# Side-chain swaps in a nanobody against a Nocardia methyltransferase

The target is a SAM-dependent methyltransferase from Nocardia, possibly one domain of it: MTHLAKLTCCPISQGGEGRNNSVKRSAEVLYQAAYRTGFTPWDTGRPPDELVTLTEGHRALPPGRALDLGCGTGTNTIYLSRCGWQTTGVDLAASAITKARRRAAAAGVEPALVQGDATRLVELGLGDGFELILDLGCYHSLYPETLRENYAHSVTAVAAPGATLLLFGFLPGRLSAHRITATELQARFPDWELLDQSRGKNWLPTEAFRLRRRSLNQETCVDRIS

The starting nanobody, numbered sequentially along its chain: QVQLQESGGGLVQPGGSLRLSCAASGSVSSIFRMGWYRQPPGKQREWVATIFSDGSARYADSVKGRFAISRDNAKNTVYLQMNDLKPEDTAVYYCNARLRTGNSWGQGTQVTVSS

The predicted pose of the binder on its target:
């Protein structure tokens, strides 16, 4: 079984290195059923502290276009919209998107909420120029290296120069044998600079990575952490 | 390079209106979006409104329904119409533009709402 955060945000994994294709299809069915029935213990209902640091206070990034990859029922999509971001949320689970739309309406915000595949963002017709991209475990759940490459190309294609990618992975434990490393992200995202890496302590232990899209002939964006 | 020049600030009574202008010059074709921020006395700068290249707009909760942001593309100017002004709207108002290389800021214009 893939990790719970992987289940909330990821496209169907292809091909079987270390994981069984029939298990992953069953996990996706269970993921869809969880949203249909409302049993989603992985959804904490709160934005992570690392996101709050980027969006609130003196050093907050100026609001622009934001992309929430694996948005689930929209907790972070709605949060970003209330912070003034023009937000698009993407999730493979139709039931999660249906719930997210209801929650957004109740919160008085109008994000774009799209059922879709994060490894093929250009084909979703979302536009480009995204300045903040959030990934809560979606990249981590992609098992064939080709899907991770497709994700990296896809995200880079829709990002603005100087954009921030805030990417979460799970620490090794009962739910994951594999850790996302700084070395892997640097190699796979060559058009991005790794700015920092922090470790959170939750009931699901995670690690956050903050990357910035490089700009040609320019220093990196001056809105660091802010 | 983009330069931003704000105007339209002043003193107004509660319930009154003001219209702020922000004229952009220089490499204006590189602007993704423009917006308004404000800094109340003794407080940190806070976001007020943004207008995106597609004409859509977003507002902070504290100003929704009272403020309207708009754009005149021929003049490269963004406006903030501020209605039903309250004492808590007192601040220096800054124009912001997002470019590929980062953010550009104006020098600010003072708005004072006082009886």
């Amino acid at each position: 079984m893939t990790h719970l955060a992987k289940l909330t945000c990821c496209p169907i994994s292809q091909g079987g290195e270390g994981r069984n294709n029939s298990v992953k299809r069953s996990a996706e069915v269970l993921y869809q059923a969880a949203y249909r029935t409302g049993f989603t213990p992985w959804d904490t209902g709160r934005p992570p502290d690392e996101l709050v640091t980027l969006t609130e206070g003196h050093r907050a990034l100026p609001p622009g276009r934001a992309l929430d990859l694996g948005c689930g029922t929209g907790t972070n999509t709605i949060y970003l919209s209330r912070c003034g971001w023009q937000t698009t949320g993407v999730d493979l689970a139709a039931s999660a998107i249906t719930k997210a739309r209801r929650r957004a309406a109740a919160a008085g915000v109008e994000p774009a909420l799209v059922q879709g595949d994060a490894t093929r963002l250009v084909e979703l017709g979302l536009g480009d120029g995204f300045e903040l991209i959030l990934d809560l475990g979606c990249y981590h759940s992609l098992y064939p290296e080709t899907l991770r490459e497709n994700y990296a190309h896809s995200v880079t294609a829709v990002a603005a120069p100087g954009a921030t990618l805030l990417l979460f992975g799970f620490l090794p434990g009962r739910l994951s044998a594999h850790r996302i490393t700084a070395t892997e992200l640097q190699a796979r995202f060559p058009d991005w600079e790794l700015l920092d890496q922090s470790r959170g302590k939750n009931w699901l232990p995670t690690e956050a990575f903050r990357l910035r899209r490089r700009s040609l002939n320019q220093e990196t964006c001056v809105d660091r952490i802010s | 390079q983009v330069q931003l020049q704000e105007s339209g600030g002043g003193l107004v009574q509660p319930g009154g209106s003001l219209r702020l202008s922000c004229a952009a010059s220089g490499s204006v074709s590189s602007i993704f979006r423009m917006g308004w921020y404000r800094q109340p006395p003794g407080k940190q700068r806070e976001w007020v409104a943004t207008i995106f290249s597609d004409g859509s707009a977003r507002y902070a909760d504290s100003v929704k329904g009272r403020f309207a942001i708009s754009r005149d593309n021929a003049k490269n100017t963004v406006y903030l119409q501020m209605n039903d002004l309250k004492p808590e709207d007192t601040a220096v108002y800054y124009c912001n533009a997002r470019l590929r290389t980062g953010n550009s800021w104006g020098q600010g214009t003072q708005v004072t709402v006082s009886s």

All structures and binding changes here are computed predictions, not measurements.

## Trial 1

Does R100G help or harm the nanobody's binding?

It harms it, by prediction. In the starting design, R100 in CDR3 rests against P161 in a target loop. Glycine has no side chain to offer the proline ring, and the variant cannot be placed reliably on the target. The lost contact or a floppier CDR3 could be responsible.

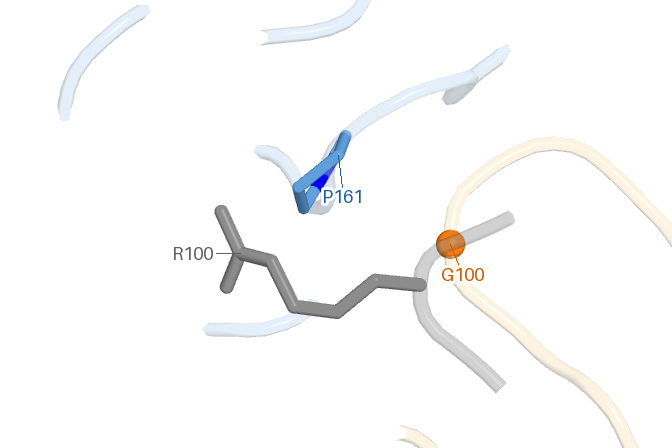
R100G beside target P161, with the old side chain gray, the new residue orange and the target blue. The close-ups each come from a single predicted structure, whose polar contacts are dashed; the discussion ignores those that don't recur across predictions.

## Trial 2

Would you expect R58Y, R98Y and N103L together to help the binder engage the target?

No, they should hinder engagement. In CDR2, R58 grazes target G84, W85 and Q86. In CDR3, R98 forms a salt bridge with target E131, and N103 lies against target P62. The variant has no convincing bound position. Tyrosine cannot replace the charge pairing at 98, a plausible cost, but no single swap can be blamed.

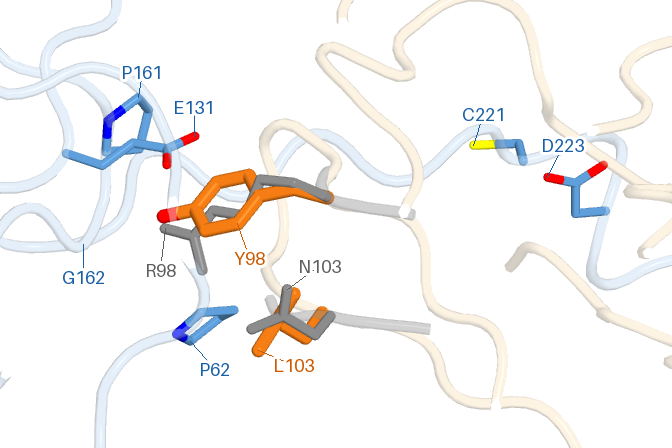
R98Y and N103L, with target P62, E131, P161 and G162 among the residues drawn.

## Trial 3

How does N103D compare with the best design so far, still the starting nanobody?

It probably underperforms. Aspartate keeps roughly the shape of the asparagine that meets target P62, but adds a negative charge that proline cannot pair with. Its docking is uncertain, so the contacts cannot show whether that charge is the trouble in this setting.

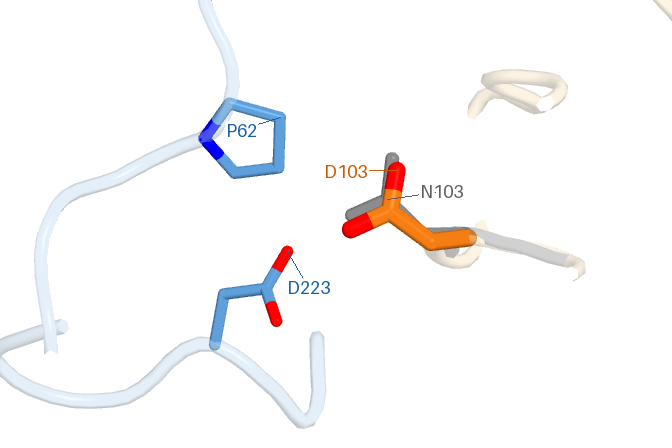
N103D laid onto the earlier design's pose, near target P62 and D223.

## Trial 4

Is the combination of R33G, T50S and R98K likely to be harmful to binding?

Yes, likely harmful. R33 in CDR1 hydrogen-bonds to the backbone of target P62 and P63, lies along them and G64, and shares target E131 with R98 as a salt-bridge partner. T50 in CDR2 only brushes target P63. Glycine removes the whole side chain at 33, while lysine keeps the charge at 98 with fewer hydrogen-bond donors. No dependable complex emerges. R33G looks the costliest, though it is not isolated here.

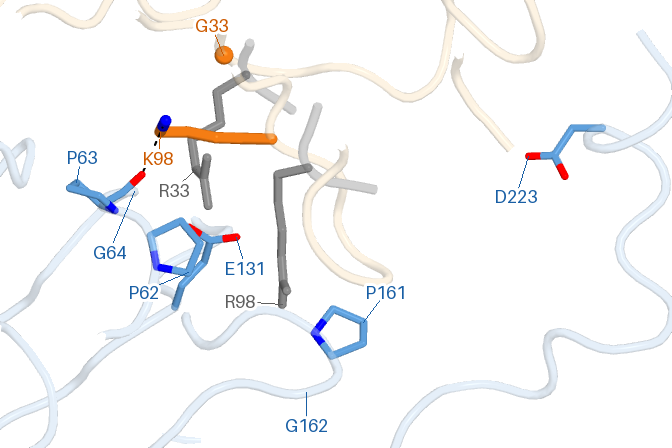
R98K and R33G, with target P62, P63, G64 and E131 among the residues drawn.

## Trial 5

Does R58F give tighter, looser or the same binding?

Looser, as modelled. The binder's R58 only skims target G84, W85 and Q86, where a loop enters a strand. Phenylalanine puts a rigid, nonpolar ring in place of a flexible, charged chain, and the binder's placement becomes doubtful. Such light original contacts do little to explain the drop.

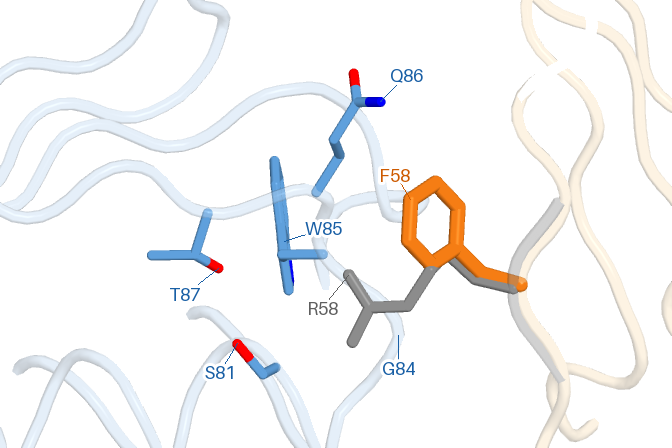
R58F laid onto the earlier design's pose, near target G84, W85 and Q86.

## Trial 6

Does R58Q help binding or harm it?

It is predicted to harm it. Glutamine could still offer hydrogen bonds near target G84, W85 and Q86, but it is shorter than arginine and neutral. The variant finds no clear seat on the target, which suggests that polarity alone is not enough at this position.

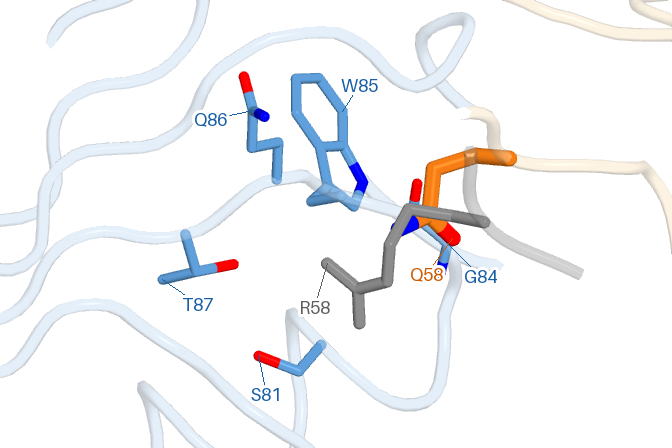
R58Q beside target G84, W85 and Q86.

## Trial 7

Would you expect S56R, R58E and T101L to improve engagement?

No, they should weaken it. S56 in CDR2 hydrogen-bonds to Q86 on a target strand, R58 sits lightly beside the same residue, and T101 in CDR3 just reaches target Q218. The swaps add bulk and charge at 56, reverse the charge at 58 and remove a hydroxyl at 101. With the resulting complex unsettled, their effects cannot be separated.

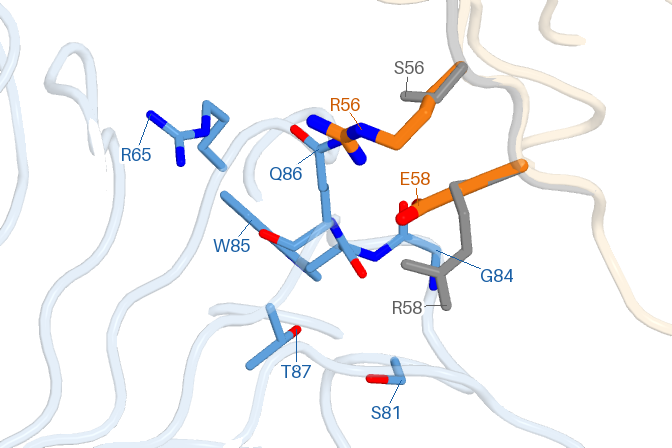
R58E and S56R laid onto the earlier design's pose, near target R65, G84, W85 and Q86.

## Trial 8

How does R33I measure up against the best design so far?

It probably falls short, and its position on the target is uncertain. Isoleucine could in principle lie against the target's prolines, but its side chain can neither hydrogen-bond to the backbone of P62 and P63 nor pair with E131. This single swap suggests that nonpolar bulk cannot stand in for arginine's reach and charged tip.

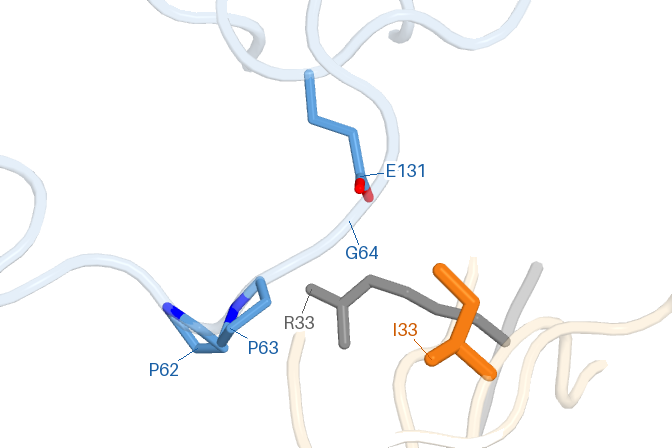
R33I beside target P62, P63, G64 and E131.

## Trial 9

Is F52A likely to hurt binding?

Yes, it likely does. The ring of F52 in CDR2 covers target G64 and the strand residues R65 and Q86. Alanine leaves only a methyl group, and the binder no longer docks convincingly. A broad, flat side chain seems to suit this patch, where the target's glycine allows a close approach.

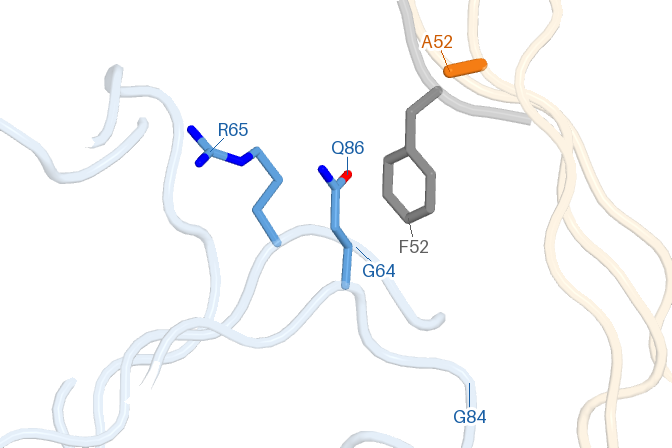
F52A beside target G64, R65, G84 and Q86.

## Trial 10

With R58L, is binding tighter, looser or unchanged?

Looser, by prediction. Leucine is nonpolar and shorter than the arginine that grazes target G84, W85 and Q86, and the variant's placement is unreliable. Aromatic, polar and aliphatic replacements have now each done worse alone. Arginine's length or charge may matter in a way its contacts do not reveal.

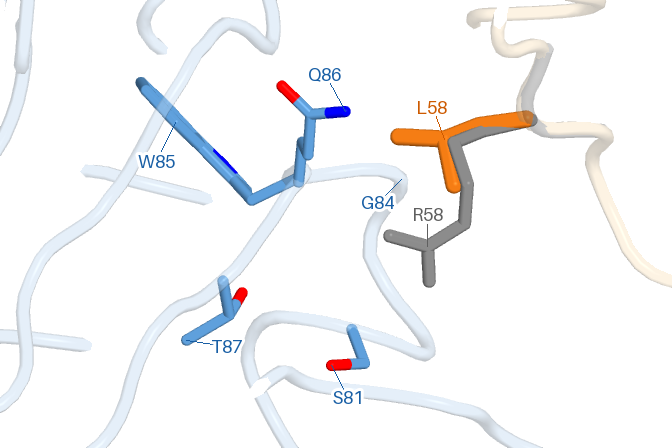
R58L laid onto the earlier design's pose, near target G84, W85 and Q86.

## Trial 11

Do R33N, R100K and T101F together help or harm binding?

They are predicted to harm it. Asparagine lacks the reach and charge with which R33 links the target's P62–P63 backbone to E131. Lysine keeps a long, positive chain where R100 meets target P161, and phenylalanine adds bulk where T101 brushes target Q218. No trustworthy complex results. Losing R33 would fit trial 8, but the other swaps may contribute.

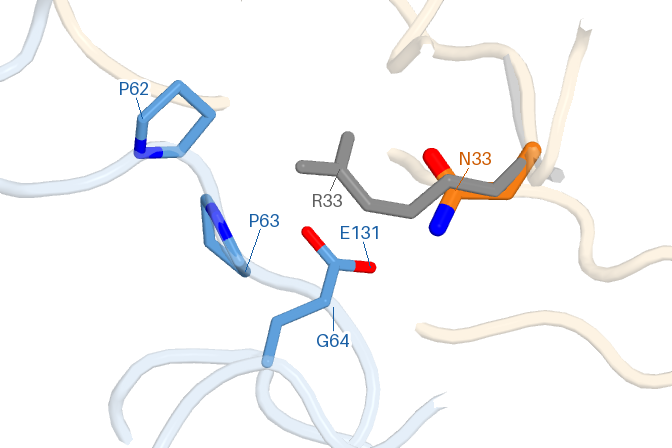
R33N laid onto the earlier design's pose, near target P62, P63, G64 and E131.

## Trial 12

Should F52Q help the binder engage the target?

No, it is expected to hinder engagement. Glutamine restores some of the size that alanine lacked and could hydrogen-bond, yet this variant also has no well-defined place on the target. Both results suggest that the patch at target G64, R65 and Q86 prefers phenylalanine's large, nonpolar face.

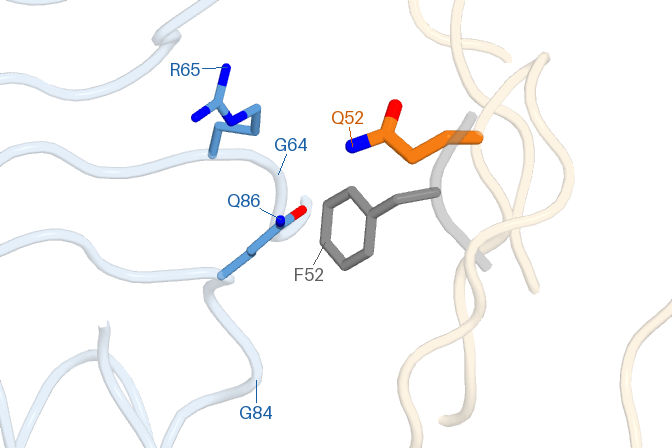
F52Q beside target G64, R65, G84 and Q86.

## Trial 13

How do F32L, L99G and N103D together compare with the best design so far?

They probably outperform it by a wide margin, and all three are carried forward. In CDR1, F32 grazes target A160, while the smaller L32 lightly touches both A160 and E131. Position 99 in CDR3 makes no steady target contact as leucine or glycine. D103 meets target P62 more lightly than N103 did. The binder's R33 also loses its hydrogen bond to the P62 backbone and its contact with G64.

These contacts do not explain the gain. Less bulk at 32 and a more flexible backbone at 99 might let the binder's loops settle better. N103D did worse alone, so its companions probably either change its effect or outweigh it.

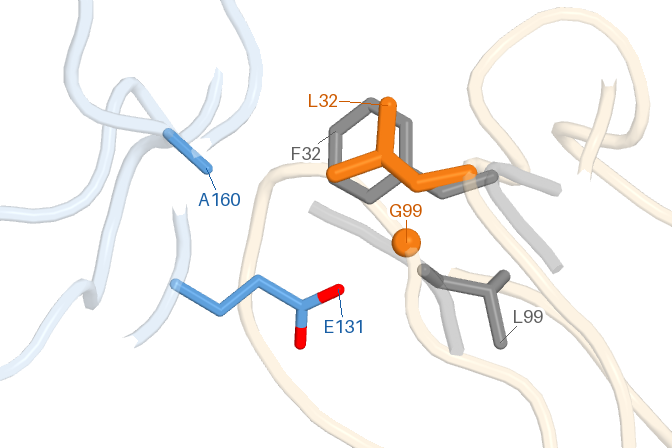
F32L and L99G, with target E131 and A160.

## Trial 14

Is R100G likely to be harmful in this new design?

No, it is likely beneficial, and it joins the best design so far. Here R100 only brushes target P161, S215 and L216. G100 instead hydrogen-bonds through its backbone to S215 in a target loop. Meanwhile, the binder's R33 regains contact with target G64 and stops resting against P63.

The same swap did worse in trial 1, when the arginine sat more firmly on P161. With the neighboring G99 and the other swaps in place, that side chain may have become more obstacle than support.

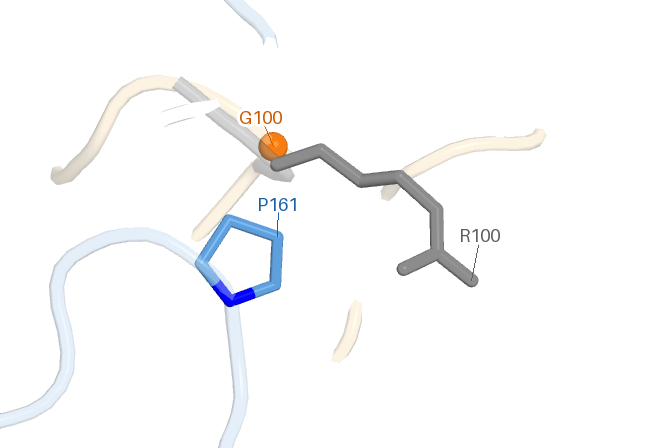
R100G beside target P161.

## Trial 15

Does G100E make binding tighter, looser or the same?

About the same, as computed, so G100 stays. Glutamate loses the backbone hydrogen bond to target S215 and only skims S215 and P161. That bond therefore seems dispensable, and the gain in trial 14 may owe more to removing arginine than to anything unique about glycine.

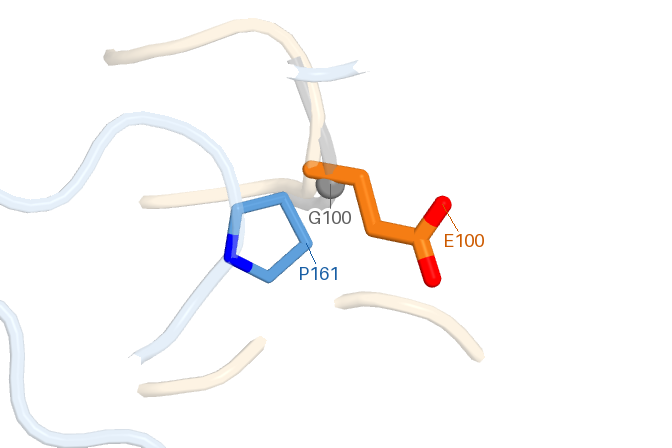
G100E beside target P161.

## Trial 16

Do L32N, R58F and G100R together help or harm binding?

They are predicted to harm it badly, and none is kept. In the best design so far, L32 lies against target E131, R58 rests on target G84, and G100 hydrogen-bonds to target S215. The swaps make 32 polar, remove the charge at 58 and restore the long side chain at 100, leaving no credible docked arrangement. R58F did worse alone and G100R undoes a gain, so both are suspects. The share due to L32N is unknown.

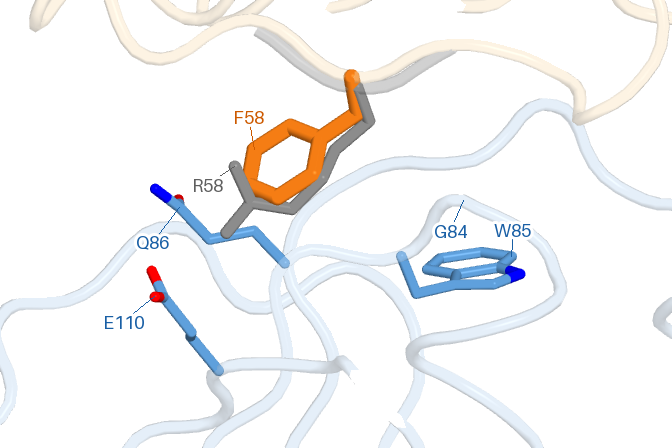
R58F laid onto the earlier design's pose, near target G84, W85, Q86 and E110.

## What the target wants from a binder

The best design overall comes from trial 14 and carries F32L, L99G, R100G and N103D. It is predicted to bind far better than the start, with a confidently modelled interface.

Its sequence is: QVQLQESGGGLVQPGGSLRLSCAASGSVSSILRMGWYRQPPGKQREWVATIFSDGSARYADSVKGRFAISRDNAKNTVYLQMNDLKPEDTAVYYCNARGGTGDSWGQGTQVTVSS

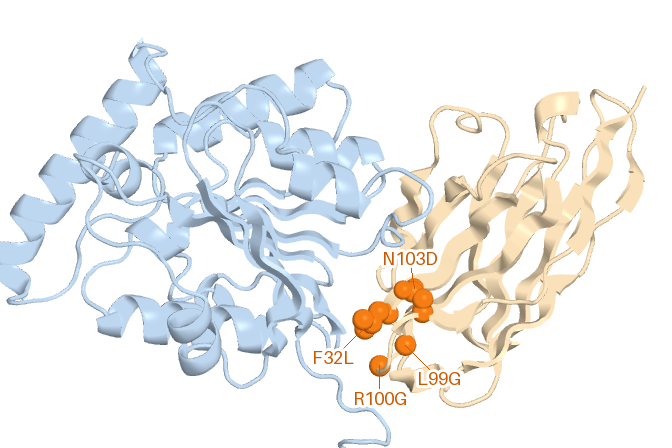
The whole final complex, with the target pale blue, the binder pale orange and the side chains that differ from the start as orange spheres.

The predictions favor positive charge facing target E131. The binder's R33 pairs with it and, in the final model, hydrogen-bonds to the backbone of P62 and P63. R98 also pairs with E131 and bonds to the target's P161 backbone, though it was only ever swapped alongside other residues.

They also favor broad side chains over the target's proline and glycine surface. The binder's F52 covers G64, R65 and Q86, while its untested framework residues Y37 and W47 lie on P62 and on P63 and G84, respectively. Nearby, the binder's small polar D54 and S56 hydrogen-bond to target Q86, and arginine is preferred at 58, beside target G84.

Around the binder's CDR1 and CDR3, the predictions favor L32, G99 and D103 as a set, with glycine or glutamate at 100 once that set is present. They argue against replacing R33 or R58, trading F52 for a small or polar residue, and making N103D or R100G alone in the starting nanobody.